A minibinder against bacterial riboflavin synthase

The starting design was a helical minibinder of 69 residues, modelled against bacterial riboflavin synthase. All structures and outcomes here were computed, and none was measured in an assay.

Target sequence: MFTGIIEDLGIVKKITNTELSVSTKLNNIKIGESIAVNGVCLTVTSYRSQVISFDLSEETLKKTNLGELKPRDEVNLERAIKVGERLGGHFLTGHIEGVGKILSIKAENETKIFEFSISEEIAKYLVSKGSIAVDGISLTIVSVNQSPITNYQSPTFTVAVIPYTLENTTLGFKKVSDSVNLEPDILAKYMESFIQTKKTKKEITLDFLKKTGYL

Starting binder sequence: SERLERLYRAMSRRERRALARLLAMRARASGGEARAIDRAIEDLLERVLARMDRADETGDYSPFRDDLQ

A model of the two together, with the target as the first chain:
Amino acid sequence: MFTGIIEDLGIVKKITNTELSVSTKLNNIKIGESIAVNGVCLTVTSYRSQVISFDLSEETLKKTNLGELKPRDEVNLERAIKVGERLGGHFLTGHIEGVGKILSIKAENETKIFEFSISEEIAKYLVSKGSIAVDGISLTIVSVNQSPITNYQSPTFTVAVIPYTLENTTLGFKKVSDSVNLEPDILAKYMESFIQTKKTKKEITLDFLKKTGYL
Amino acid sequence: SERLERLYRAMSRRERRALARLLAMRARASGGEARAIDRAIEDLLERVLARMDRADETGDYSPFRDDLQ
Repeated sequence: MFTGIIEDLGIVKKITNTELSVSTKLNNIKIGESIAVNGVCLTVTSYRSQVISFDLSEETLKKTNLGELKPRDEVNLERAIKVGERLGGHFLTGHIEGVGKILSIKAENETKIFEFSISEEIAKYLVSKGSIAVDGISLTIVSVNQSPITNYQSPTFTVAVIPYTLENTTLGFKKVSDSVNLEPDILAKYMESFIQTKKTKKEITLDFLKKTGYL
Repeated sequence: SERLERLYRAMSRRERRALARLLAMRARASGGEARAIDRAIEDLLERVLARMDRADETGDYSPFRDDLQ
């Protein structure tokens, strides 16, 4: 499992339909270890001369932005947490739920506000001040904009990205229209599933509060 | 999503961290350990829902102010 705190910006050396190789400053890497590459959990097949190799599946290439990588591209790297370590960000599985697109990047003093398009399926798990991983980076959601069904526009969300994150991750050089891997907070996913199995009394109470004008 | 937002915010920071730890343990668990962790997760969420039910019935949301503001 991962935390969404990026340890290194790796450089792609080779990518094929079956293999990814990345140079890194990370040390003490072992064959069979899990490393998140732009938030995608991959297994190390070799490590030699500061180059890590991973096997890729066709599904991974199709369902993540790893299929868009080229030699010299930079990627976010994070090693899996060892047993007993504390979380620096939030809990991440490294299983990407979908790919978003950057719609806008607006400077706000030293921070940048990123807006992303997302699917309806991902949007249902997003809440303001909740967490999401973007290319494996743990970020706090500022706002979620749900599109009306009749509008045909994709839902969006925004994050505020501080200078440290811009300097130490791929977000520092991403541009409008670039793809990002998205992993919703597993906490939100689990709570949504739980709500669906326990929905009753609260729905009735909410309707009462709306009728009385409290909501 | 409105109900999800209410549940997410109704949990204290301590409860959110506890749930995150249980989910992390669950990801590595199997058999009887996995079932025990699943029960612990369900018990935690049921307590939060019960607390939300009481707040809705009484109109007193003061127990949730630390995480709602």

The binder lay against a largely nonpolar stretch of the target. On its first helix, L4, L7 and Y8 gathered around target M191, with L4 and Y8 also reaching target V127. Its second helix set L19 against target L187, L23 against target Y190 and A24 against target F91. From its third helix, L45 and L49 covered target F194. Each design was made from the best one so far, the incumbent, and compared with it.

Applied to the starting binder, E5->A was predicted to be neutral for binding. The glutamate, on the first helix, had rested against target V127. The alanine variant could not be placed with confidence, so the tie said little about that contact, and the edit was not kept.

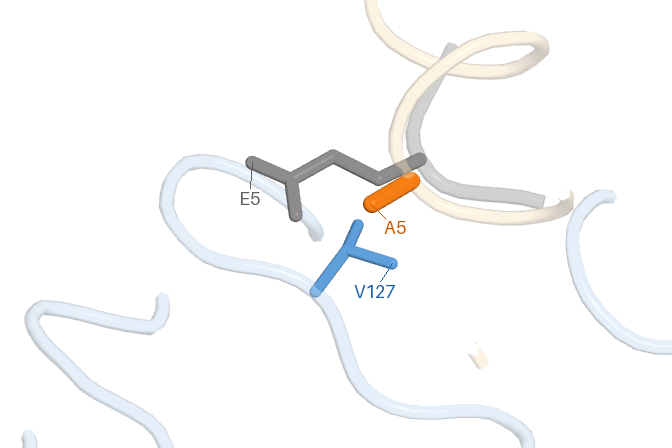
E5->A beside target V127, with the old side chain in gray, the new one in orange and target residues in blue. Only one of the repeated predictions is pictured each time, with dashes for its possible hydrogen bonds; only those that persist from model to model count as bonds in the text.

The takeaway for E57->R was that predicted binding held steady. Neither side chain at this third-helix position made a lasting contact with the target, which probably explains why even a charge reversal went unnoticed. The incumbent stayed.

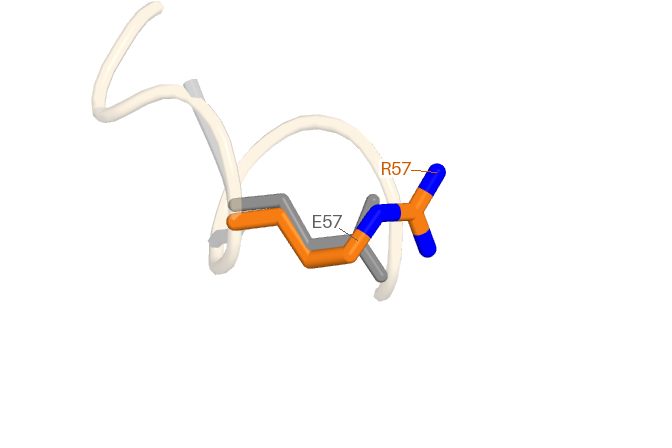
E57->R, with the old binder laid onto the new pose and no target residue near enough to draw.

The R28->Q variant was modelled as neither stronger nor weaker. On the second helix, the arginine had grazed target V83, and the glutamine grazed both V83 and target M1. Elsewhere, binder L4 lost touch with target E192, and binder R9 left the like charge of target K129. These small shifts brought no net gain, and the edit was dropped.

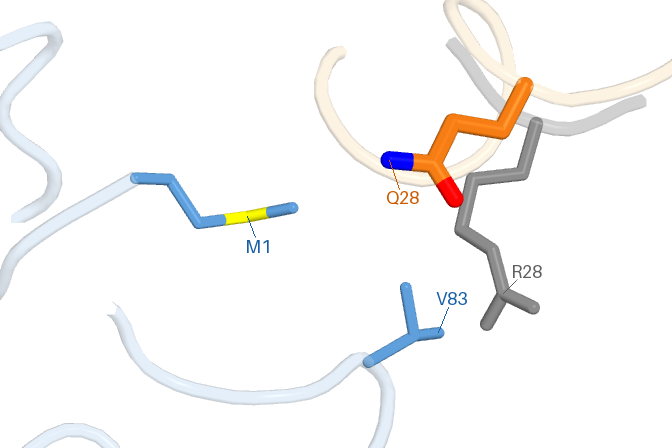
R28->Q near target M1 and V83, with the old binder laid onto the new pose.

Applied near the start of the first helix, E2->Q was predicted to leave binding about the same. Neither residue engaged the target steadily, so the lost charge apparently had no partner to miss. The incumbent was unchanged.

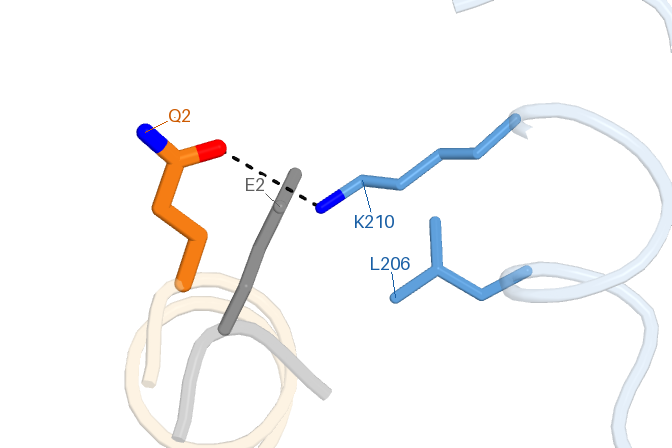
E2->Q, shown with target L206 and K210.

For R28->I, predicted binding again held steady. Isoleucine settled against target V83, which arginine had only brushed, and binder R9 again moved away from target K129. Pairing two nonpolar side chains is reasonable chemistry, but this position seemed too peripheral for it to matter. Arginine stayed.

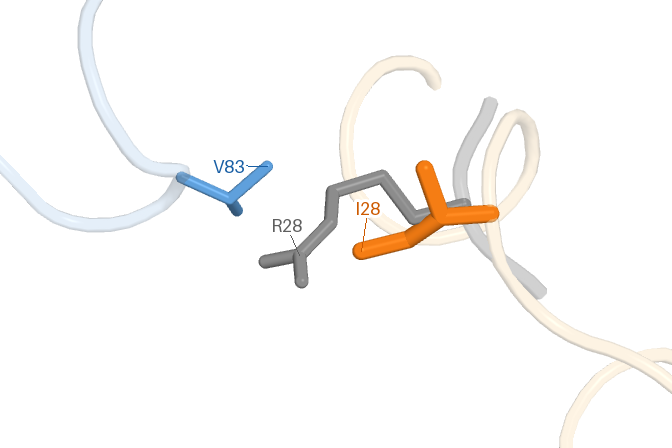
R28->I beside target V83.

The L45->Y variant was predicted to be the weaker binder. From the third helix, the leucine had lain against target Y190 and F194, whereas the tyrosine variant had no reliable pose. A larger, rigid ring with a hydroxyl may have fitted poorly against those two aromatic residues. The edit was discarded.

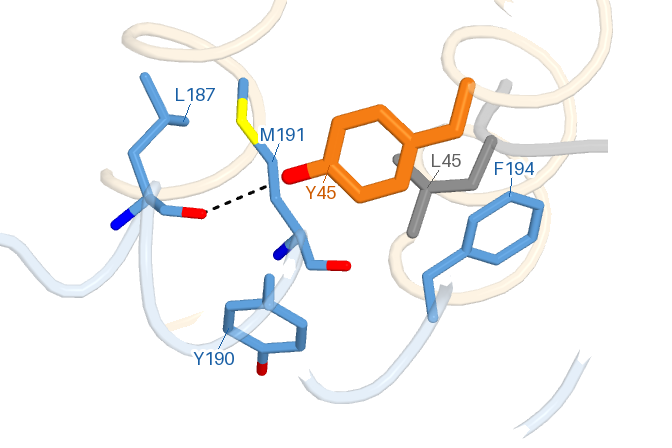
L45->Y among target L187, Y190, M191 and F194.

Applied to the first helix, R3->E was predicted to benefit binding. Both side chains leaned on target I195, but the glutamate also formed a salt bridge with target K199. An acid plausibly suited this lysine-rich stretch better than another positive charge. Although binder L4 lost its contact with target I195 and binder R16 its contact with target L187, this design became the incumbent.

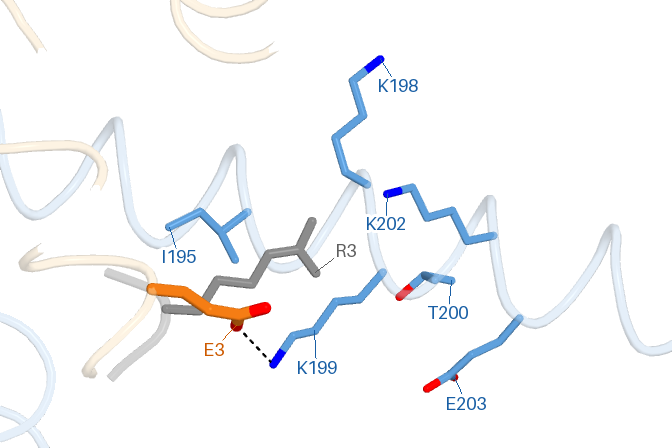
R3->E with target I195, K198, K199, T200, K202 and E203.

The takeaway for Y8->W was that predicted binding improved. The first-helix tyrosine had touched target V127, G130, D185 and M191 and made a hydrogen bond to D185. Tryptophan gave up that bond but kept those neighbours and added target L187 and A188. Its broader ring probably covered enough nonpolar surface to outweigh both the bond and a lost contact between binder E46 and target F194. W8 joined E3 in the incumbent.

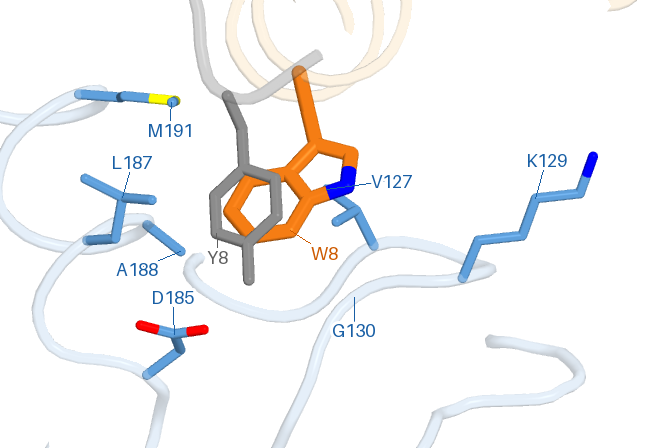
Y8->W with target V127, K129, G130, D185, L187, A188 and M191.

The L4->E variant was predicted to bind far more weakly. This first-helix leucine had nestled among target Y125, V127, A188, M191 and E192, and without it no dependable pose emerged. A carboxylate there would likely have to shed water in mostly nonpolar surroundings, next to another acid. Leucine was retained.

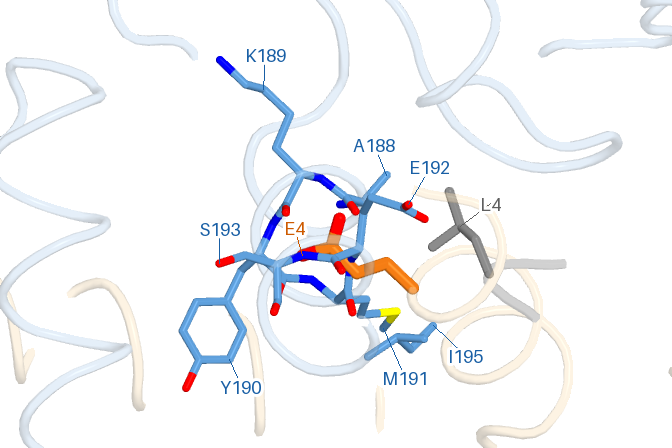
L4->E laid onto the earlier design's pose, with target A188, K189, Y190, M191, E192, S193 and I195.

Applied to the second helix, R21->K was predicted to be neutral. The edit preserved the positive charge, and neither residue held a steady target contact in this comparison. The incumbent stood.

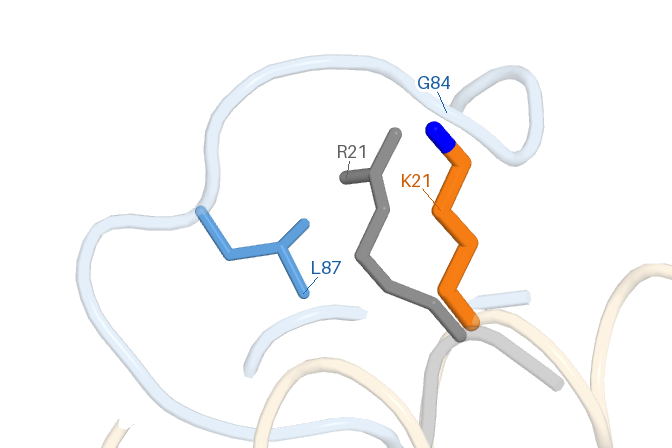
R21->K, shown with target G84 and L87.

For A24->R together with E42->R, predicted binding deteriorated sharply. Binder A24, on the second helix, had by then been resting on target V83, while binder E42, on the third, had no consistent partner. The variant's placement was uncertain. Pushing a charge toward a nonpolar patch at position 24 was a plausible cause, but the two edits were not separated, and neither was kept.

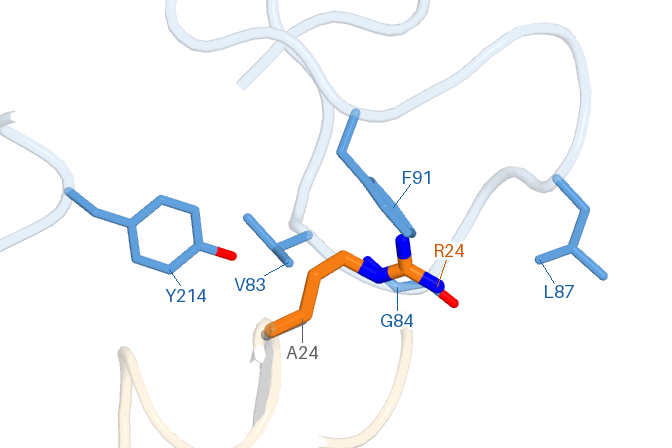
A24->R laid onto the earlier design's pose, with target V83, G84, L87, F91 and Y214.

The E3->L variant was modelled as the weaker binder. Both residues touched target I195, and the salt bridge to K199 was not evident in this comparison, so the contacts alone did not explain the drop. Still, glutamate had now outperformed both arginine and leucine, suggesting that negative charge mattered near the target's lysines. E3 stayed.

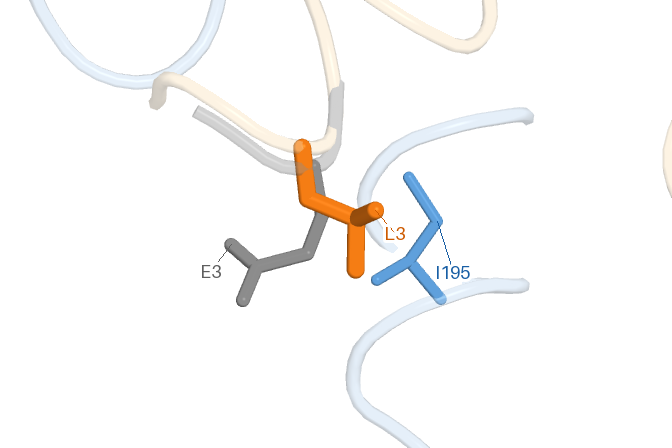
E3->L beside target I195.

Applied together, W8->Y and D38->W were predicted to be detrimental to binding. Tyrosine restored the hydrogen bond to target D185 but no longer reached target L187. On the third helix, the new tryptophan met target Y190, where the aspartate had had no steady contact. Binder I41 lost touch with Y190, and binder E46 regained target F194. The earlier comparison at position 8 made the reversion a likely contributor, but the effect of W38 alone remained unknown. Both edits were dropped.

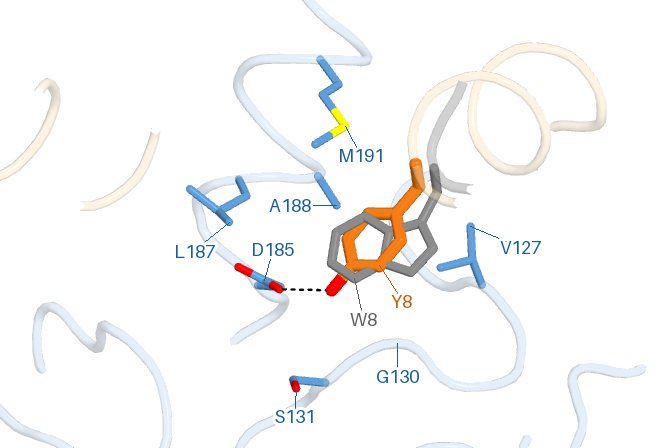
W8->Y with target V127, G130, S131, D185, L187, A188 and M191.

The takeaway for A24->M with I41->S was that predicted binding improved greatly. Where alanine had touched target V83, methionine extended to target M1, L87 and F91. On the third helix, the smaller serine kept the isoleucine's contact with target Y190, while binder L45 gained target M191 and binder E46 gained target F194. A flexible, nonpolar side chain may have filled the patch opposite position 24, and serine may have let the third helix settle closer. Neither edit was tested alone, so the credit belonged to the pair, and both entered the incumbent.

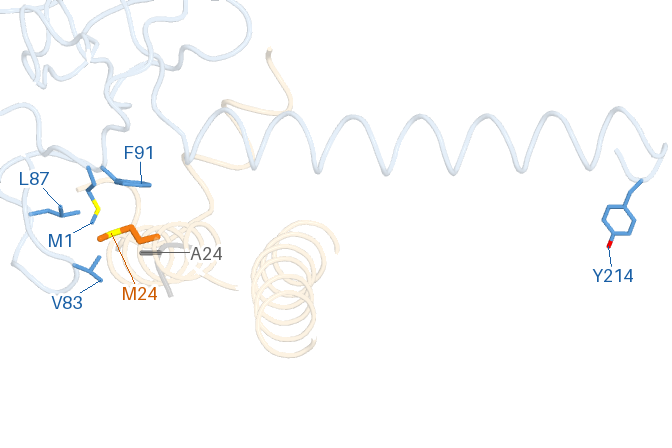
A24->M with target M1, V83, L87, F91 and Y214.

The L49->Y variant was predicted to be neither stronger nor weaker. Tyrosine preserved the leucine's contact with target F194 and also reached target K198. Unlike position 45 one turn earlier, this spot seemed to have room for a ring, but the extra reach earned nothing and leucine stayed.

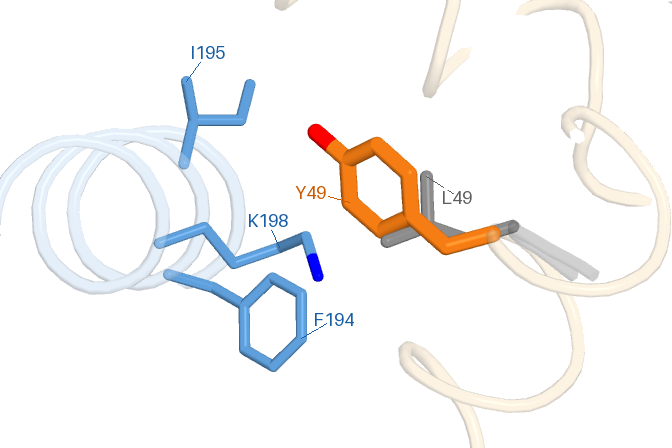
L49->Y with target F194, I195 and K198.

Applied together, L23->F and S41->Y were predicted to be strongly detrimental to binding. On the second helix, phenylalanine kept target I186 and Y190, lost target L187 and picked up target M1 and F91. Tyrosine touched Y190, as serine had. Binder E42 gained target F194, but binder L19 and L45 both lost Y190. The two added rings may have crowded that target tyrosine and displaced its partners, though the blame could not be divided. Neither edit was kept.

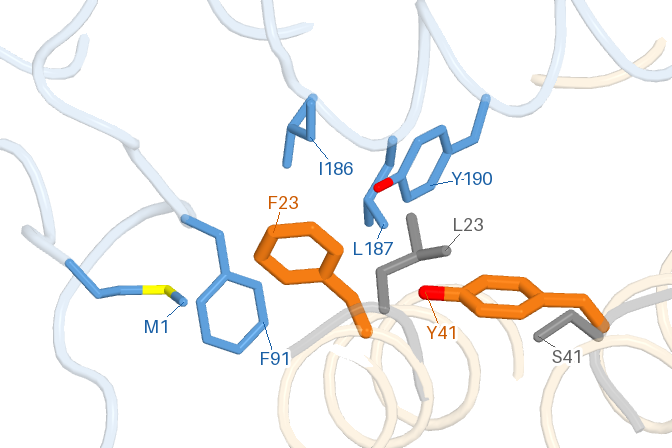
L23->F and S41->Y with target M1, F91, I186, L187 and Y190.

The best design overall carried R3->E, Y8->W, A24->M and I41->S. It was predicted to bind far better than the starting design, and its interface was modelled with confidence.

Final binder sequence: SEELERLWRAMSRRERRALARLLMMRARASGGEARAIDRASEDLLERVLARMDRADETGDYSPFRDDLQ

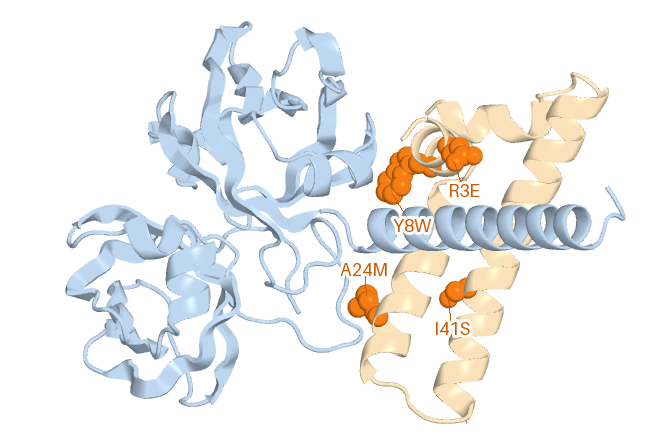
The final complex, with the target in pale blue, the binder in pale orange and the side chains that differ from the start as orange spheres.

Taken together, the predictions favored a nonpolar core with complementary charge at its rim. On the binder's first helix, that meant leucine at position 4 and tryptophan at 8, covering the target around V127, A188 and M191. It also meant glutamate at 3, which paired with target K199 in the final model, as binder E46 did with target K198. Methionine at binder position 24, facing target M1, L87 and F91, was favored in combination with a small serine at 41. Leucines at binder positions 23 and 45 suited the surface around target Y190, while position 49 accepted leucine or tyrosine against target F194.

The predictions argued against an acid at binder position 4, arginine or leucine at 3, and tyrosine at 45. They also disfavored arginines at 24 and 42 together, and aromatic rings at 23 and 41 together. The edits tried at binder positions 2, 5, 21, 28 and 57 made little predicted difference.